Side-chain choices in a minibinder against a PilZ domain-containing protein

The binder covers a patch of beta strands and adjoining loops on a PilZ domain-containing protein from Oxalobacteraceae. Nonpolar side chains fill the middle of this surface, and charged ones line its rim.

Target sequence: MNDVPSAPQKRSGHVTSAARPMPAEPRSFPRKILRCPAIVVLPGASPMRARTLDISLGGLSLMLGEQLRPGQECTVGFEAPLNGKTVRVMGPAKVIYSILSGNDGFRVGLQFVKLDAANSKSVAELMMG

Starting minibinder, 63 residues: LEEYARSPSSFERFMMALLRAILRGDLRRYYRLAREYGFSPSVARILERHFKAYAERLRRAAQ

Backbone model:
């Protein structure tokens, strides 16, 4: 793997119309690929195994084996390596979408809900590292 | 060799230990484990509520 990501660099004020960015809200939508085991806990159910797909300051997408309902509240947690240490995030979230993806998995988008200071800091560390 | 989900991660084992404490009704152990792992009190309270609802469902299913 090379040091430089393959992401296209688009810093000019004029952008070709082939792939135009929406009005950007960097704090709302910057995302980073994150692939690690996760746990989702719904009220009244045992913990569900999941794996993360990507993360932002406001949320997390992941793969689950079960359909979730948009608007449903849950608690999501994971541990991710960062700079030789483990960063842990655990906190309340709300299901934004749940879409059947492939054979038997669901791609689920979660929005963090009022993370406490420690977990907010952990998410920020993951986004910056 | 492959390490399928045969070996639960330390995080998964911890989450199951929390659930087991709730299933046994041992709240002192539950909060001690949560604190040792670094969960905030607010997260621990939310999880307690979730796990207690699950424990109640299991009791009803056994009727």
């Amino acid at each position: 793997m090379n040091d430089v990501p393959s992401a296209p660099q688009k810093r000019s004020g004029h952008v070709t119309s082939a792939a135009r960015p929406m009005p950007a809200e960097p704090r709302s939508f910057p995302r980073k690929i994150l692939r690690c085991p996760a746990i989702v806990v719904l009220p009244g159910a045992s913990p569900m195994r999941a794996r993360t797909l990507d993360i932002s300051l406001g949320g997390l997408s992941l793969m689950l084996g079960e359909q979730l309902r948009p608007g449903q509240e849950c608690t999501v947690g994971f541990e991710a390596p960062l700079n030789g240490k483990t960063v842990r995030v655990m906190g309340p979230a709300k299901v934004i979408y749940s879409i059947l993806s492939g054979n038997d998995g669901f791609r689920v988008g979660l929005q963090f809900v009022k993370l406490d200071a420690a977990n907010s800091k952990s998410v920020a560390e993951l986004m910056m590292g | 060799l492959e390490e399928y989900a045969r070996s639960p991660s330390s995080f998964e084992r911890f989450m199951m230990a929390l659930l087991r404490a709730i299933l046994r009704g041992d709240l002192r152990r539950y909060y001690r484990l949560a604190r040792e792992y670094g969960f905030s009190p607010s997260v621990a309270r939310i999880l307690e509520r979730h796990f207690k609802a699950y424990a109640e469902r299991l009791r009803r299913a056994a009727q």

All structures and binding outcomes here are computed predictions, not measurements. Each candidate makes one mutation in the current lead, the best design so far, and is compared with it.

The first candidate changes S to T at position 40, where the binder's loop serine hydrogen bonds to target D116. The mutation is classed as strongly enhancing predicted affinity, and this candidate becomes the current lead. Threonine keeps the hydrogen bond and also packs against D116, probably helped by its extra methyl group.

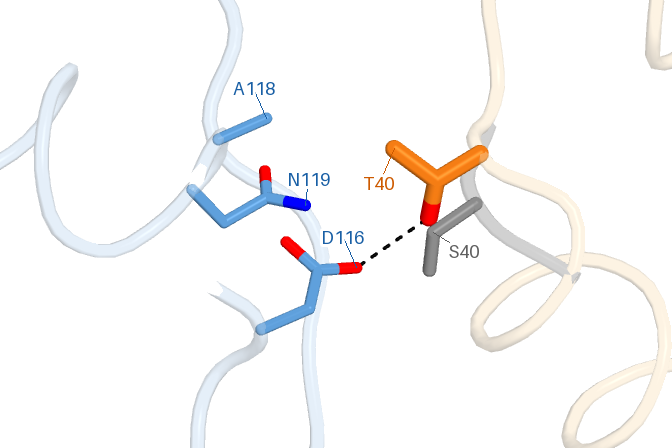
S to T at position 40 beside target D116, A118 and N119, with the old side chain gray, the new one orange and target residues blue. Only one of the repeated predictions is pictured each time, with dashes for its possible hydrogen bonds; the text goes by what most predictions agree on, which may be fewer bonds.

Next comes F to R at position 39, a loop residue resting on target R88 and M90. This is expected to weaken binding greatly. No reliable bound arrangement emerges, plausibly because arginine replaces a nonpolar contact with a positive charge beside R88.

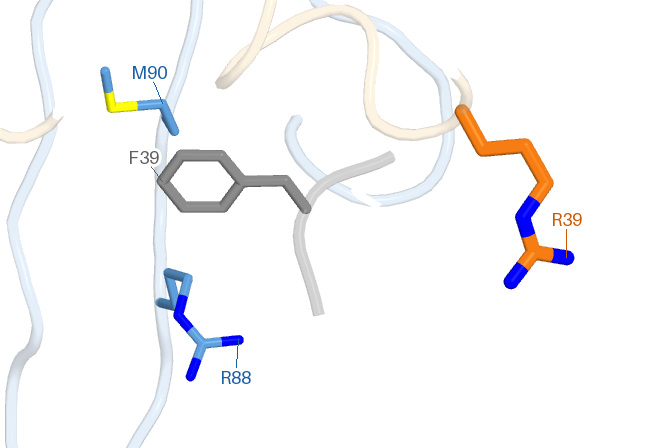
F to R at position 39, overlaid on the lead's pose, with target R88 and M90.

Binder Y54, in helix 3, lies along target loop residues G44, A45 and S46. Y to D at position 54 reads as a large loss for predicted binding. The complex cannot be modelled with confidence; a short, charged aspartate is probably a poor substitute for a ring covering the loop.

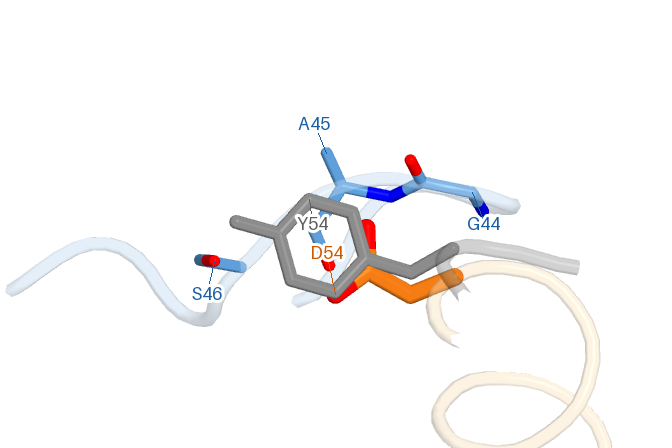
Y to D at position 54, with target G44, A45 and S46.

A to D at position 5 alters a loop residue with no steady target contact. In this variant, the binder's predicted hold is about the same. Binder M15 gains contact with target P47, but the aspartate finds no partner, which may explain the tolerance.

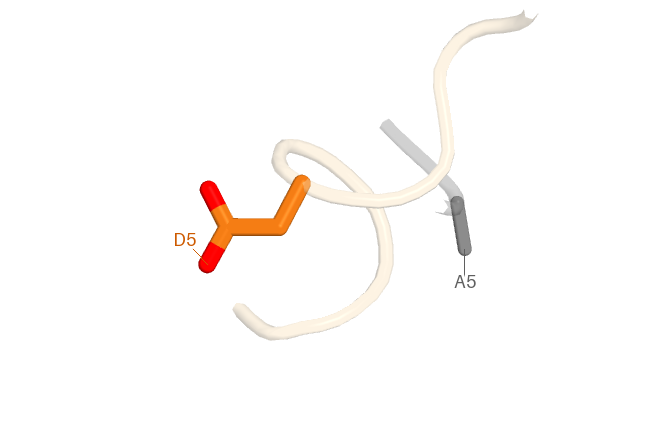
A to D at position 5, with the old binder overlaid on the new pose.

In helix 2, binder Y37 hydrogen bonds to target E79 and meets R88 through packing and a backbone hydrogen bond. Following Y to Q at position 37, the complex shows essentially unchanged predicted binding. Only the backbone bond remains, suggesting that the ring's contacts add little. The lead keeps tyrosine.

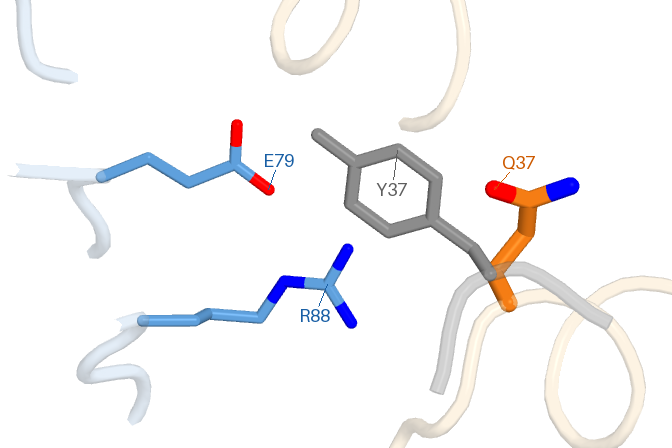
Y to Q at position 37, with target E79 and R88.

Binder R57, in helix 3, leans on target G44. Once R to Y at position 57 is introduced, the modelled interaction weakens. Tyrosine only grazes G44, although binder L19 gains contact with target P47. The flexible arginine may reach this loop more easily than a rigid ring.

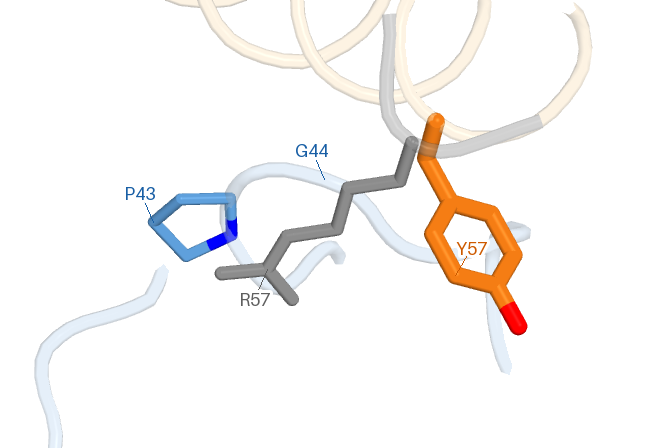
R to Y at position 57, with target P43 and G44.

F to A at position 11 removes a helix 1 ring that sits against target I39, G77 and E79. The mutation is classed as sharply reducing predicted affinity. No dependable pose is found. Target G77 has no side chain, so alanine likely leaves the space above it unfilled.

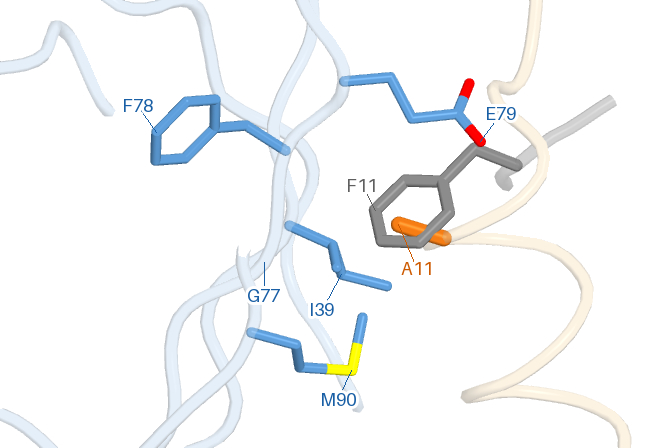
F to A at position 11, with target I39, G77, F78, E79 and M90.

F to L at position 11 replaces the same ring over target I39, G77 and E79. This is expected to improve binding, and it is carried forward. Leucine keeps those partners and adds F78, suggesting that a branched nonpolar shape fits better. Binder S9 and M15 gain contact with target P37 and P47, respectively, while binder E12 and L47 lose packing against target R49 and M90.

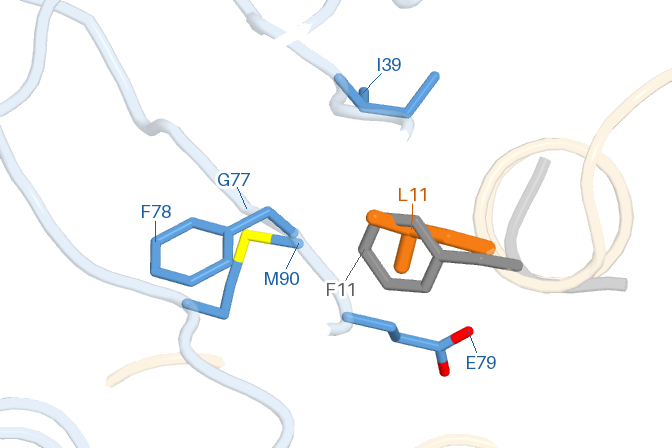
F to L at position 11, with target I39, G77, F78, E79 and M90.

Binder E2 is a loop residue without a lasting target contact. E to F at position 2 appears to make little difference to predicted binding. Phenylalanine is likewise unpartnered, so its nonpolar surface presumably goes unused.

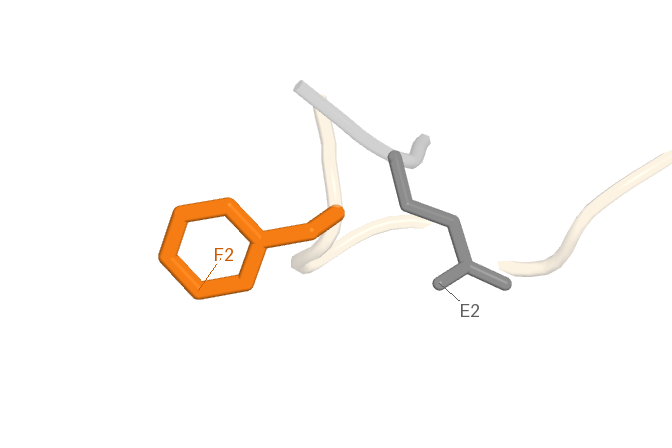
E to F at position 2, with the old binder overlaid on the new pose.

E to I at position 12 replaces a helix 1 glutamate that touches target I39 and forms a salt bridge with R49. The variant's computed hold on the target is about unchanged. Isoleucine packs against both residues, perhaps offsetting the lost charge pair. Other contacts shift too, including a new hydrogen bond from binder S10 to target E79.

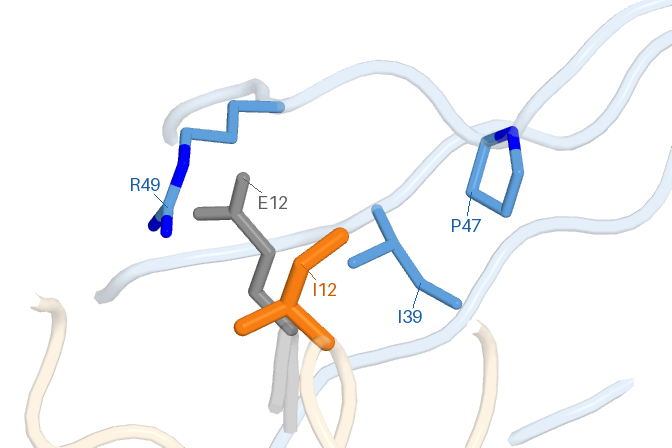
E to I at position 12, with target I39, P47 and R49.

The current lead still has its unengaged E2. Following E to W at position 2, the complex shows much the same predicted binding. Tryptophan reaches target R49, but this peripheral contact seems to contribute little.

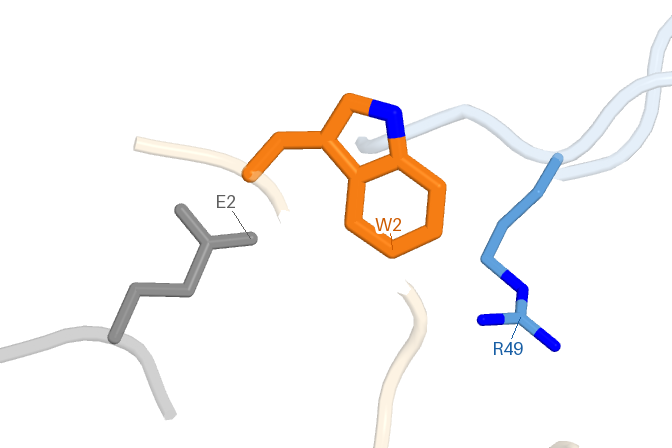
E to W at position 2, with target R49 and the old binder overlaid on the new pose.

Binder T40 both packs against and hydrogen bonds to target D116. Once T to H at position 40 is introduced, the predicted interaction weakens. Histidine still touches D116, but the hydrogen bonds to it from binder positions 40 and 42 disappear. A small hydroxyl side chain probably suits this carboxylate better, and a new contact between binder L11 and target M90 does not compensate.

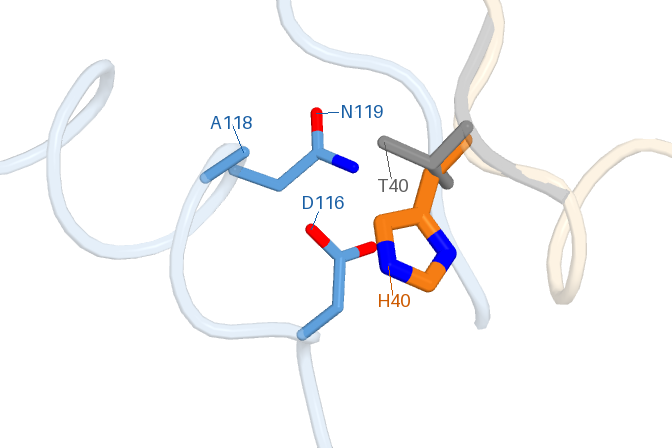
T to H at position 40, with target D116, A118 and N119.

S to I at position 9 changes a loop serine that touches target P37. The mutation is classed as reducing predicted affinity. Isoleucine makes no steady contact, and binder L11 loses target E79, although binder E12 regains packing against target R49. The bulkier residue may disturb how the start of helix 1 sits.

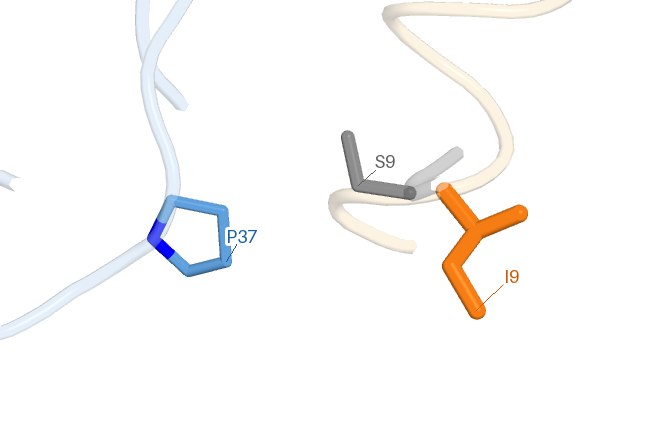
S to I at position 9, with target P37.

Binder M15, in helix 1, spans target I39, P47 and M90. M to V at position 15 is expected to improve binding, and it joins the current lead. Valine touches only P47, while binder L11 trades target I39 for R88 and M90. Binder E12 gains packing against target R49, and binder S9 leaves target P37. The smaller side chain may let the helix settle more favorably.

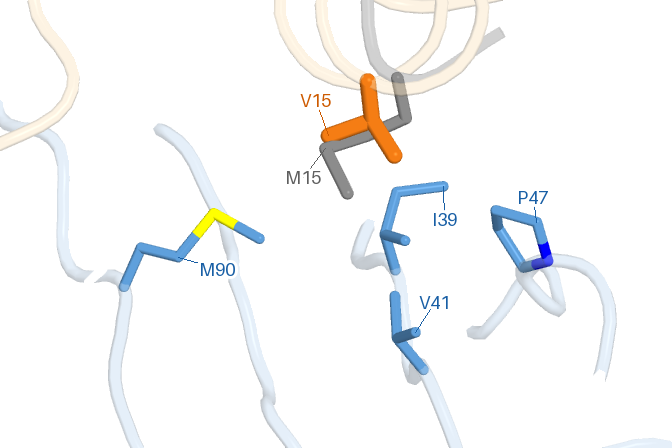
M to V at position 15, with target I39, V41, P47 and M90.

Y to N at position 54 replaces the ring lying along target G44, A45 and S46. It reads as a loss for predicted binding. Asparagine keeps G44 and A45 and hydrogen bonds to the A45 backbone, but gives up S46; binder L11 and V15 pick up target I39. Together with the aspartate result, this suggests that broad coverage of the loop matters more than an added polar bond.

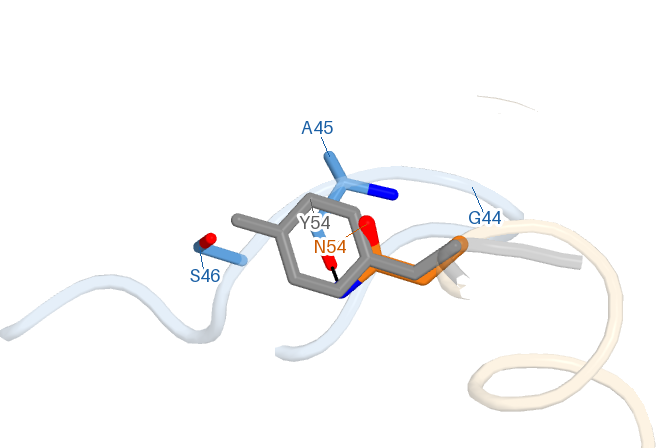
Y to N at position 54, with target G44, A45 and S46.

Binder L11 now contacts target G77, F78, E79, R88 and M90. With L to E at position 11, the binder's predicted hold is far weaker. No trustworthy pose results, probably because glutamate would bury a charge close to the like-charged E79.

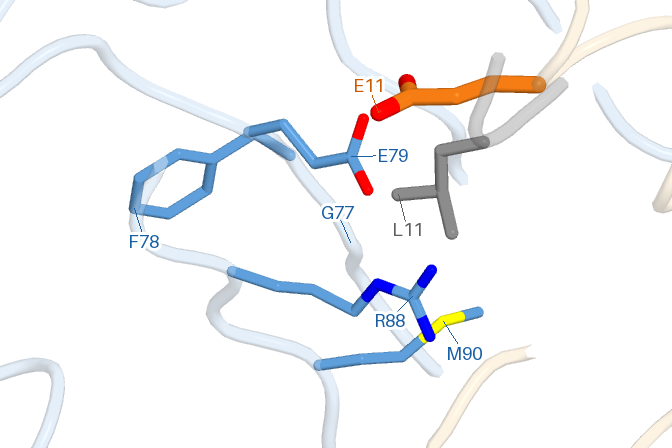
L to E at position 11, overlaid on the lead's pose, with target G77, F78, E79, R88 and M90.

Binder loop residue R6 makes a backbone hydrogen bond with target R49. Following R to I at position 6, the complex shows about the same computed binding. Isoleucine has no persistent contact, so that bond appears dispensable.

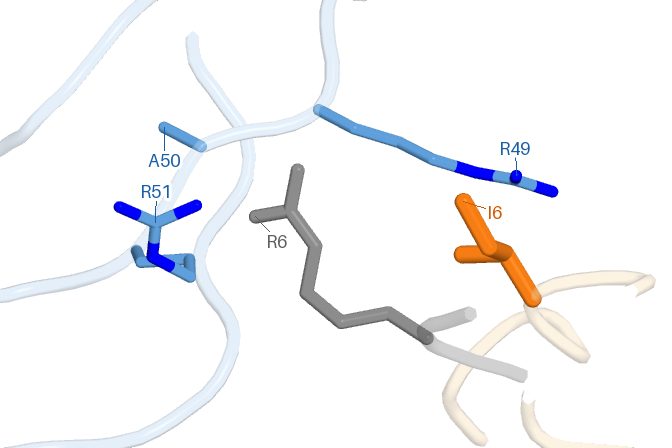
R to I at position 6, with target R49, A50 and R51.

Binder A53, in helix 3, only brushes target G44. Once A to H at position 53 is introduced, the modelled interaction persists essentially unaltered. Histidine rests more fully against G44, apparently too small an addition to matter, and the lead keeps alanine.

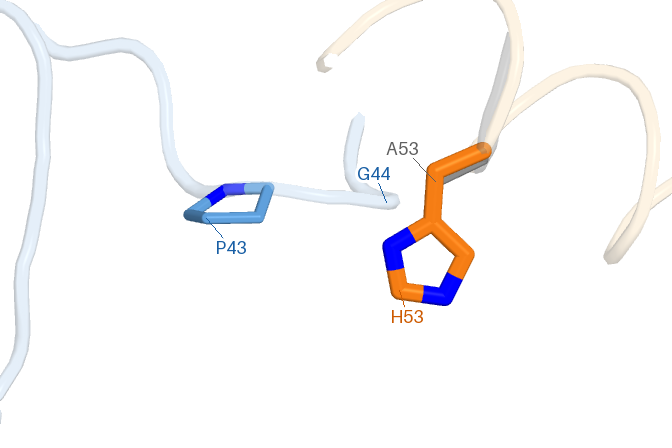
A to H at position 53, with target P43 and G44.

The best design overall carries S to T at position 40, F to L at position 11 and M to V at position 15. Its predicted binding is far better than that of the start, and its interface is modelled with confidence.

Final sequence: LEEYARSPSSLERFVMALLRAILRGDLRRYYRLAREYGFTPSVARILERHFKAYAERLRRAAQ

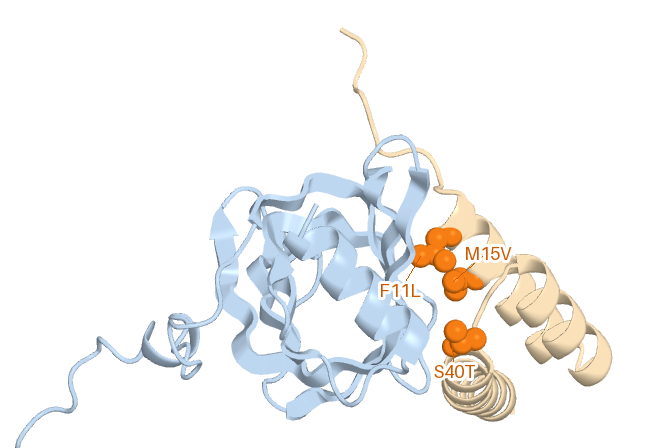
The whole final complex, with the target pale blue, the binder pale orange and side chains that differ from the start as orange spheres.

Against this target, the predictions favor a nonpolar center with well-fitted side chains. Binder position 11 does best with leucine over target G77, F78 and M90, and position 15 prefers compact valine to methionine beside target P47. Binder F39 on target M90 and binder Y54 along the target's G44 to S46 loop are worth keeping. Helix 3 also supplies V43, I46, L47, H50 and F51 to the interface, though no candidate tests them.

At the rim, the predictions favor threonine at binder position 40 for target D116, serine at position 9 and arginine at position 57. They disfavor the charged replacements tried at positions 11, 39 and 54, much smaller side chains at 11 and 54, and added bulk at 9 and 40. Binder positions 2, 5, 6, 12, 37 and 53 tolerate the mutations tried, with no clear gain in predicted binding.